Client: How does an antibody grip a patch where long, mobile, positively charged side chains sit among small hydrophobic surfaces? The target is a bacterial methylated-DNA--[protein]-cysteine S-methyltransferase, and the binder is an antibody Fv.

Target sequence: MKLDKNIKIRPFAEQVYQITKKIKVGQVATYRQIAQAIGKPLAARAVGQVLHNNPFAPQVPCHRVIKSDGRLGGFARGSKKKLSLLRQEGIIIKNNSLDLNKYQAKL

Starting Fv: VH: QVQLQQWGAGLLKPSETLSLTCGVYGESLKYALWSWVRQPPGKRLEWIGEIDVIGVSKYHPSLKSRVTISLDMSKNQFSLNLTSVTAADTAVYFCARESLSPVPKGDPWGQGTLVTVSS VL: DIQMTQSPSFVSASVGDRVTITCRASQGISYDLAWYQQKPGKAPKLVIYAASKLESGVPSRFSGSGSGTEFTLTISSLQPEDFATYYCQHEGDYSSFGQGTKLEIK

Folding the sequences together gives this model.
Amino acid sequence: MKLDKNIKIRPFAEQVYQITKKIKVGQVATYRQIAQAIGKPLAARAVGQVLHNNPFAPQVPCHRVIKSDGRLGGFARGSKKKLSLLRQEGIIIKNNSLDLNKYQAKL
Amino acid sequence: QVQLQQWGAGLLKPSETLSLTCGVYGESLKYALWSWVRQPPGKRLEWIGEIDVIGVSKYHPSLKSRVTISLDMSKNQFSLNLTSVTAADTAVYFCARESLSPVPKGDPWGQGTLVTVSS
Amino acid sequence: DIQMTQSPSFVSASVGDRVTITCRASQGISYDLAWYQQKPGKAPKLVIYAASKLESGVPSRFSGSGSGTEFTLTISSLQPEDFATYYCQHEGDYSSFGQGTKLEIK
Repeated sequence: MKLDKNIKIRPFAEQVYQITKKIKVGQVATYRQIAQAIGKPLAARAVGQVLHNNPFAPQVPCHRVIKSDGRLGGFARGSKKKLSLLRQEGIIIKNNSLDLNKYQAKL
Repeated sequence: QVQLQQWGAGLLKPSETLSLTCGVYGESLKYALWSWVRQPPGKRLEWIGEIDVIGVSKYHPSLKSRVTISLDMSKNQFSLNLTSVTAADTAVYFCARESLSPVPKGDPWGQGTLVTVSS
Repeated sequence: DIQMTQSPSFVSASVGDRVTITCRASQGISYDLAWYQQKPGKAPKLVIYAASKLESGVPSRFSGSGSGTEFTLTISSLQPEDFATYYCQHEGDYSSFGQGTKLEIK
């Protein structure tokens, strides 16, 4: 991943980005999954904050990170854009929610 | 650089169908939402609707029964049809790109088309 | 349907002044708010997205803040080119614009 020269990456944010990059097209992960994968299981909110400010989209695919209940959650340019990106990747979404059992990546 | 150019008839009679086309130059229709917005003279901007490359559309509830937004991937264009026009539909109509990236790429608008509905 | 209300509707100000424009959403919209600048006869131009993020090429004298239902656009030192009409926009399933704030030279 190439970084903008004017952006300093903190160790936590870098860990979030590296784990998020593992989510393939057609898959999703939860904020909790990412927090667990970096060894900080109580940091799901902080993961969300890092991804909200993600300057490396779409190479770091923050649109593929959703809530544990299967709802899409937030996105930097609004939830409708997150919905459109996921649908273009072949994910079926009904009522702003998806089936985690079908699409959840293993991290 | 993405550029949007729009065209279509600007003078209509009541009950006719408004038809506008927006051509997209410099980028594929993928990875954006393609929208139409109108502005009646002296009034606020009014969002009409949007469509993505898969053909999923959303329309303002007040216009949903009369509006269709369509894509033509082969021509890299999208269009607006608004049926059964009245004087209330007189406005400047804009097409617009809304990037799906969290970091926008300048989200350009078309130049605008004045559509007048006369008796 | 989410209604967006701007205040004030009209501002008379001088070059160098600090101006603040507010936008209120009828329901919580998180950070899903954009600010646009529109000059007569022109298409709107994006100034602020995601409530507080500056669009590329927009001068740093523009800033946005707020979340939920209350949002603010601030111009810290007006320049001649800033006199225009400003609109807030909610970017949800059914997008909507505020009624606009016309910023005129005093």

Consultant: It has to make up for the water those charges lose on binding while fitting the helices and loops around them. All the structures and binding effects we discuss are calculated, and none is measured. Numbering runs sequentially along each chain, with no antibody scheme. H: and L: mark the heavy and light chains, and target residues have no prefix.

At the start, H:Glu50 forms a salt bridge with Lys80, H:Glu98 with Lys80 and Lys81, and H:Asp107 with Arg77. CDR-H2 meets the helix carrying Ser84, Arg87 and Gln88, while CDR-H3 reaches from that helix to the loop around Pro55.

Client: What does H:I54F do in the first round?

Consultant: Predicted affinity is lower than for the starting design. H:Ile54, in CDR-H2, rests against Arg87 and Gln88, whereas phenylalanine cannot be placed reliably. A rigid ring may fit that helix surface less well than a branched aliphatic group.

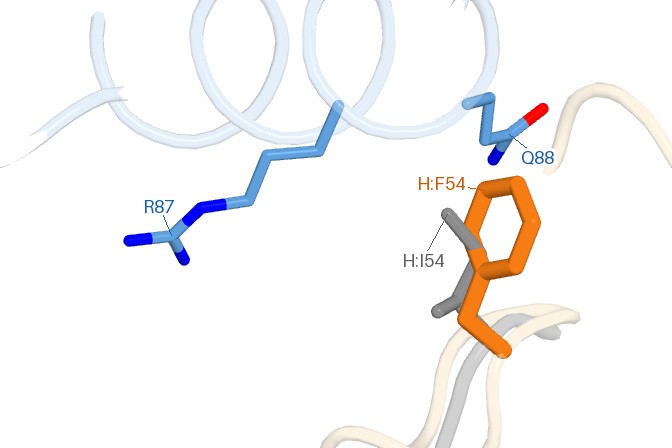
H:I54F beside Arg87 and Gln88, with the old side chain gray, the new one orange and target residues blue. The close-ups each come from a single predicted structure, whose polar contacts are dashed; the discussion ignores those that don't recur across predictions.

Client: And H:I54H at the same position?

Consultant: It is also predicted to bind more weakly. Histidine offers hydrogen bonding, but no dependable arrangement replaces the isoleucine's contacts with Arg87 and Gln88. Since a polar and a nonpolar ring both lose, shape may be the shared problem.

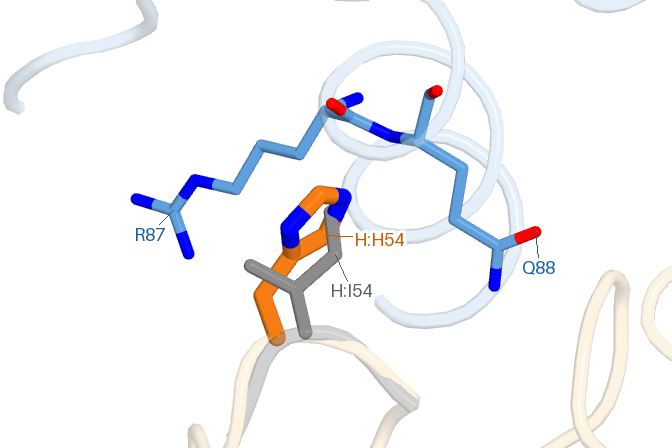
H:I54H near Arg87 and Gln88.

Client: What about H:L100F, in CDR-H3?

Consultant: That substitution is predicted to destabilize the complex. H:Leu100 nestles against Lys81, Ser84 and Leu85. The phenylalanine's position is uncertain, so I can only infer that this spot suits leucine's size and flexibility.

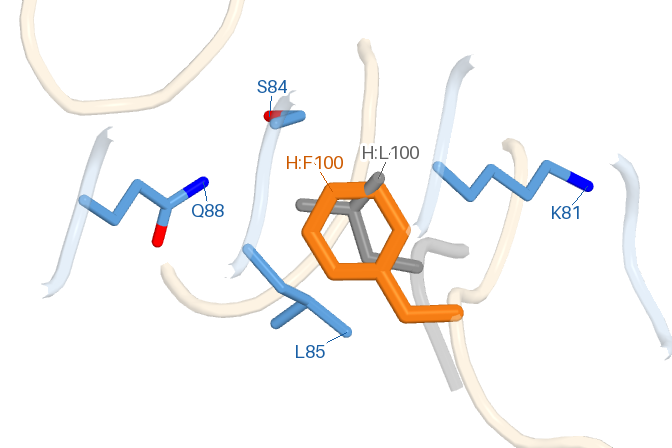
H:L100F with Lys81, Ser84, Leu85 and Gln88.

Client: How does H:P102L fare?

Consultant: It is predicted to bind worse. H:Pro102 touches Ala57 and Phe75, and its ring restricts the CDR-H3 backbone. Leucine keeps the hydrophobic character but finds no clear placement, perhaps because it loses that compact shape.

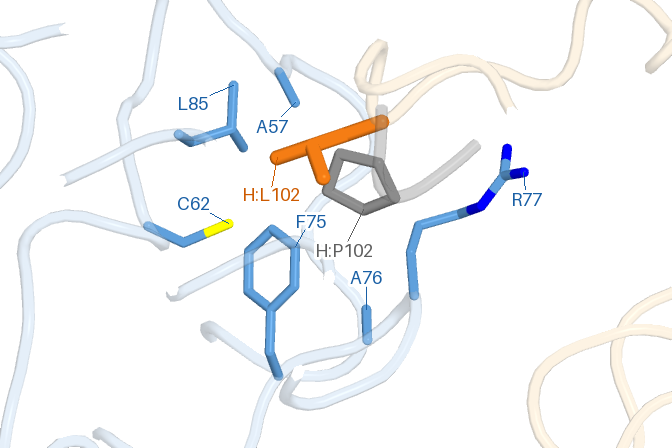
H:P102L and its surroundings, including Ala57, Phe75 and Arg77.

Client: Suppose we combine H:L100Y+H:S101R+H:P102S?

Consultant: Together they are predicted to be harmful. Originally the leucine lies on the helix, H:Ser101 grazes Ala57 and Arg77, and the proline meets Ala57 and Phae75. None of the replacements is modelled with confidence. A ring at H:100 or extra positive charge near Arg77 could hurt, but this round cannot separate the causes. The starting design remains the running best.

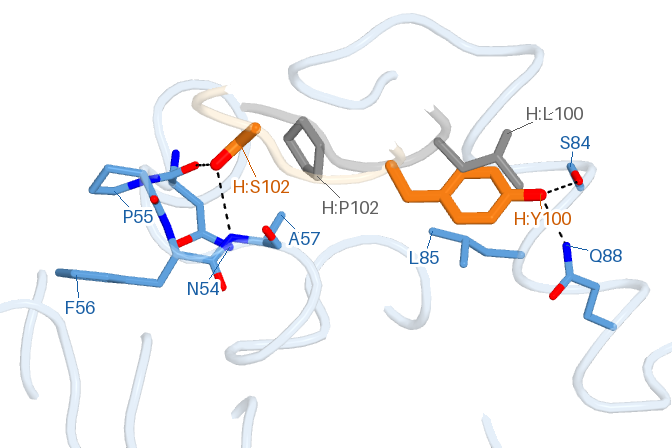
H:L100Y and H:P102S near Pro55, Ala57, Ser84 and Leu85.

Client: What happens with H:E98D?

Consultant: Predicted affinity is much higher, and this becomes the running best. The CDR-H3 glutamate bridges Lys80 and Lys81, while aspartate, one methylene shorter, bridges Arg77 and Lys81. H:Leu33 also gains contact with Lys81, though L:Lys53 loses its hydrogen bond to the His52 backbone. The charge is unchanged, so the benefit probably comes from where the carboxylate sits.

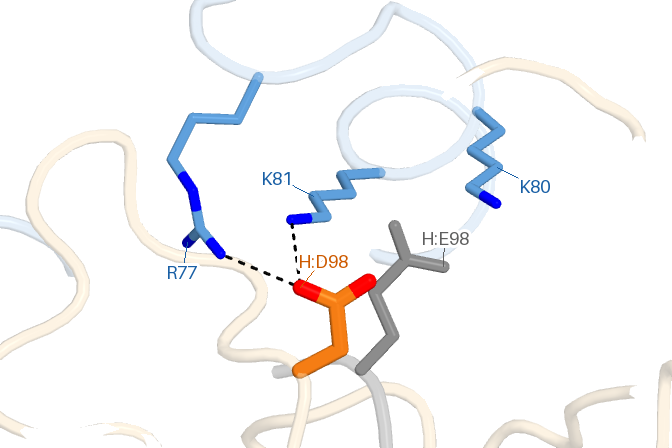
H:E98D among Arg77, Lys80 and Lys81.

Client: With that aspartate in place, what does H:K58Y do?

Consultant: The design is predicted to bind more tightly, so the tyrosine carries forward too. H:Lys58, in CDR-H2, has no lasting contact with the target, but tyrosine lies against Lys80. A ring can cover a lysine's hydrocarbon stem, and removing a positive charge may ease repulsion. H:Asp52 gains packing against Ser84, and the L:Asp93 backbone gains a hydrogen bond to Lys80. In exchange, H:Glu50 loses packing against Lys80, as does L:Tyr49 against Arg77.

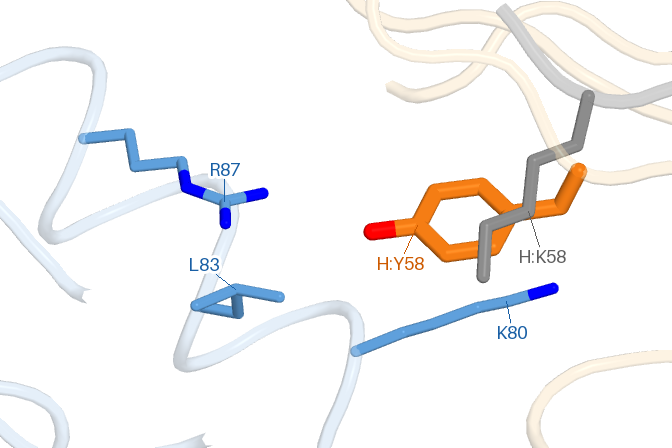
H:K58Y with Lys80, Leu83 and Arg87.

Client: What about H:P102S by itself?

Consultant: Predicted affinity is lower than for the running best. Serine trades the proline's contacts with Ala57 and Phe75 for a hydrogen bond to the Asn54 backbone, and L:Lys53 loses a hydrogen bond to Asn53. In this setting, the new bond apparently does not repay the losses.

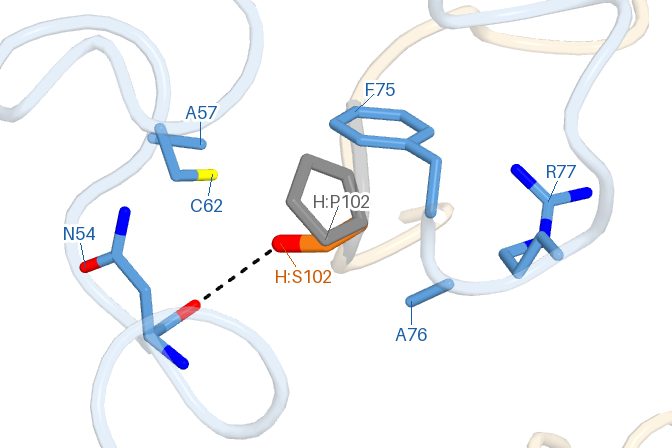
H:P102S near Asn54, Ala57 and Phe75.

Client: And L:D93G, in CDR-L3?

Consultant: It is predicted to be harmful. Glycine keeps the backbone hydrogen bond to Lys80, and L:Tyr49 regains contact with Arg77, so the contacts do not explain the loss. The aspartate might help through longer-range attraction or by limiting loop flexibility.

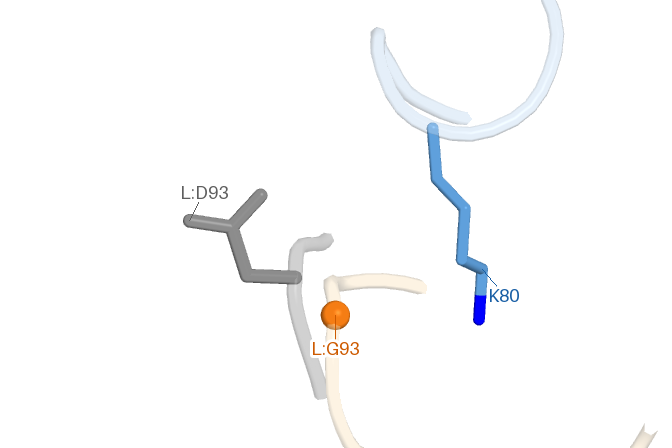
L:D93G beside Lys80.

Client: What does H:D98W give?

Consultant: A design predicted to bind far worse. Tryptophan cannot reproduce the aspartate's salt bridges to Arg77 and Lys81, and it has no trustworthy placement. Both the missing charge and the added bulk may count against it.

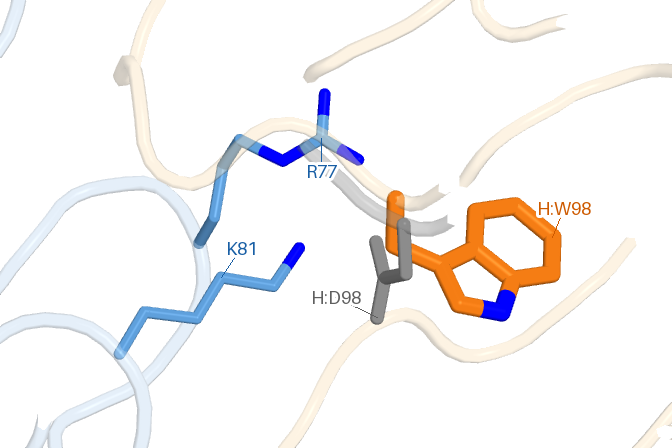
H:D98W with Arg77 and Lys81.

Client: How about H:D98Q?

Consultant: This is predicted to bind more weakly. Glutamine only brushes Arg77 and Lys81, and the backbone hydrogen bonds from H:Ser99 and H:Ser101 to Arg77 disappear, although L:Tyr49 picks up contact with it. A neutral amide seems unable to anchor this part of the loop as the carboxylate does.

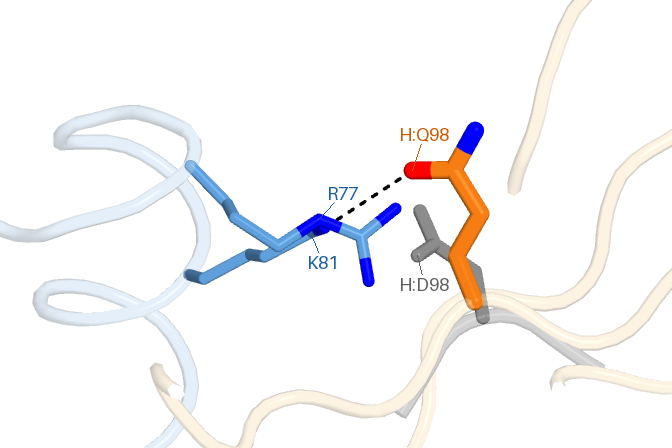
H:D98Q next to Arg77 and Lys81.

Client: What comes of H:Y31G+H:S101Y+L:K53R?

Consultant: The set is predicted to be harmless but no real help, so it is not kept. In CDR-H1, glycine gives up the tyrosine's contact with Leu85 and only skims Gln88. H:Tyr101 keeps the serine's backbone bond to Arg77 and spreads over Ala57, Pro58 and Leu85. In CDR-L2, arginine keeps the lysine's bond to Asn53, adds one to the His52 backbone and leans on both residues.

Elsewhere, H:Pro102 gains contact with Ala76, while H:Leu33 loses packing against Lys80, H:Asp52 loses packing against Ser84, and H:Ser99 loses its backbone bond to Arg77. Gains and losses may simply cancel.

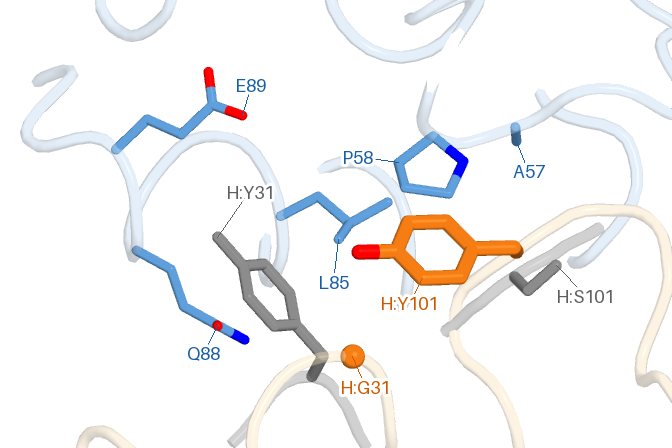
H:S101Y and H:Y31G near Ala57, Pro58, Leu85 and Gln88.

Client: What about H:D98G?

Consultant: It is predicted to destabilize the complex severely. Removing the side chain removes the salt bridges to Arg77 and Lys81, and the modelled arrangement becomes unreliable. Glycine adds no bulk, so crowding cannot explain all the losses here. The missing charge is the common thread, though glycine may also loosen the loop.

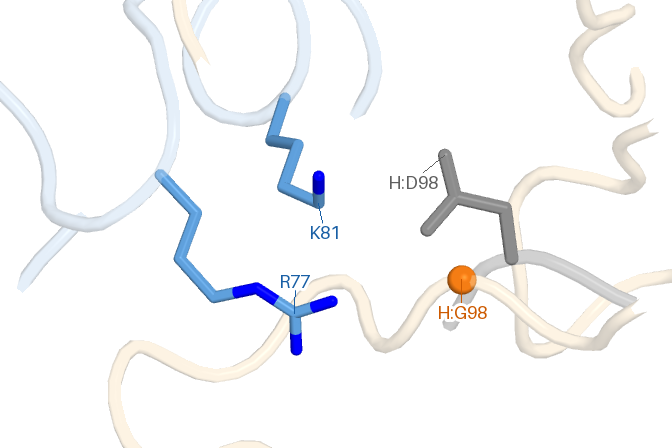
H:D98G with Arg77 and Lys81.

Client: And H:I54L+H:S101Y+H:P102S?

Consultant: That combination is predicted to bind better and becomes the running best. H:Leu54 preserves the isoleucine's contacts with Arg87 and Gln88. H:Tyr101 retains the backbone bond to Arg77 and adds packing against Pro58 and Leu85. H:Ser102 gives up the proline's packing against Ala57 and Phe75, and only lightly meets Asn54, Ala57, Cys62 and Arg77. L:Lys53 regains its bond to the His52 backbone. However, H:Asp107 loses its salt bridge to Arg77, and the packing of H:Leu33 on Lys80 and H:Asp52 on Ser84 goes too.

The tyrosine's added surface is a plausible contributor, but no variant isolates it. Since H:P102S alone is predicted to be harmful, its neighbors either outweigh its cost or change its effect.

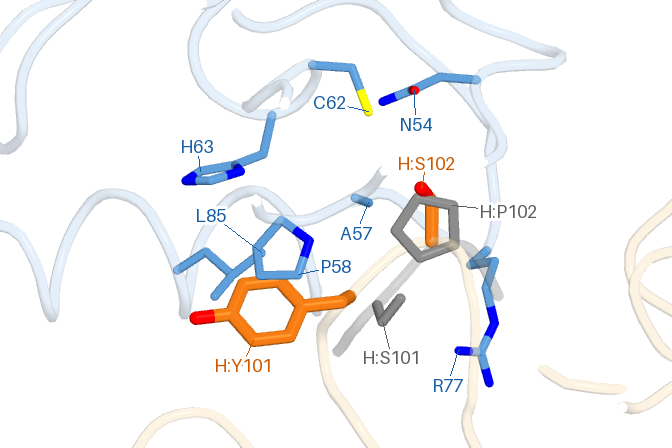
H:S101Y and H:P102S near Asn54, Ala57, Pro58, Arg77 and Leu85.

Client: From there, what does H:V103D do?

Consultant: Predicted affinity is lower, so valine stays. It sits against Pro55, whereas aspartate makes no persistent contact. H:Ser99 gains a hydrogen bond to Arg77, H:Asp107 recovers its salt bridge, and H:Tyr101 reaches Ala57. But the backbone bonds of H:Tyr31 to Gln88 and H:Tyr101 to Arg77 are lost, along with H:Leu100's contact with Ser84. Even on a basic target, an acid seems a poor partner for a proline ring.

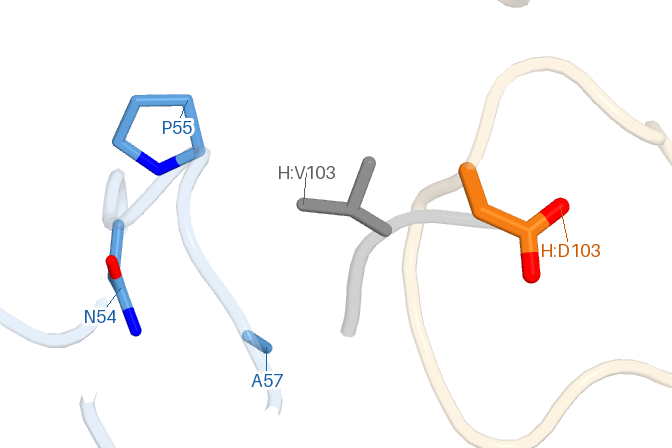
H:V103D near Asn54, Pro55 and Ala57.

Client: Which design comes out best overall?

Consultant: The one carrying H:I54L+H:K58Y+H:E98D+H:S101Y+H:P102S, with the light chain unchanged. It is predicted to bind far more tightly than the start, although the modelled interface is only moderately certain.

Final Fv: VH: QVQLQQWGAGLLKPSETLSLTCGVYGESLKYALWSWVRQPPGKRLEWIGEIDVLGVSYYHPSLKSRVTISLDMSKNQFSLNLTSVTAADTAVYFCARDSLYSVPKGDPWGQGTLVTVSS VL: DIQMTQSPSFVSASVGDRVTITCRASQGISYDLAWYQQKPGKAPKLVIYAASKLESGVPSRFSGSGSGTEFTLTISSLQPEDFATYYCQHEGDYSSFGQGTKLEIK

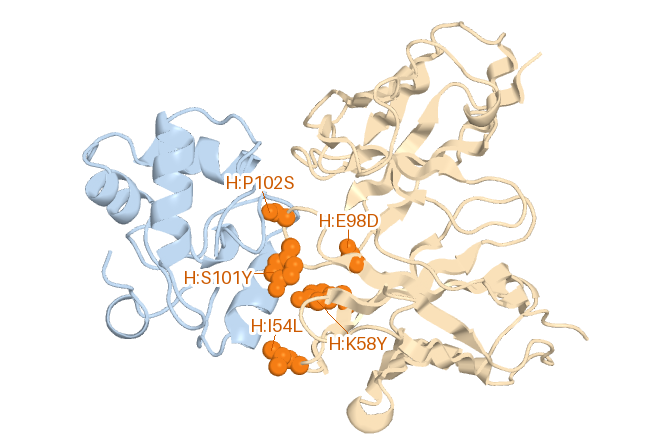
The whole final complex, with the target pale blue, the binder pale orange and side chains that differ from the start shown as orange spheres.

Client: So what does this target want from a binder?

Consultant: The predictions favor acids placed precisely against its basic residues, above all aspartate at H:98 between Arg77 and Lys81. Lys80 is met by glutamate at H:50, tyrosine at H:58 and the CDR-L3 backbone, where aspartate at L:93 does better than glycine.

Around these charges, they favor branched aliphatic side chains: leucine or isoleucine at H:54 against Arg87 and Gln88, leucine at H:100 against Lys81, Ser84 and Leu85, and valine at H:103 against Pro55. Tyrosine at H:101 covers Pro58 and Leu85, but its predicted benefit appears only together with H:Leu54 and H:Ser102.

They disfavor neutral residues at H:98, rings at H:54 or H:100, an acid at H:103, and swapping H:Pro102 for leucine or serine with no accompanying change.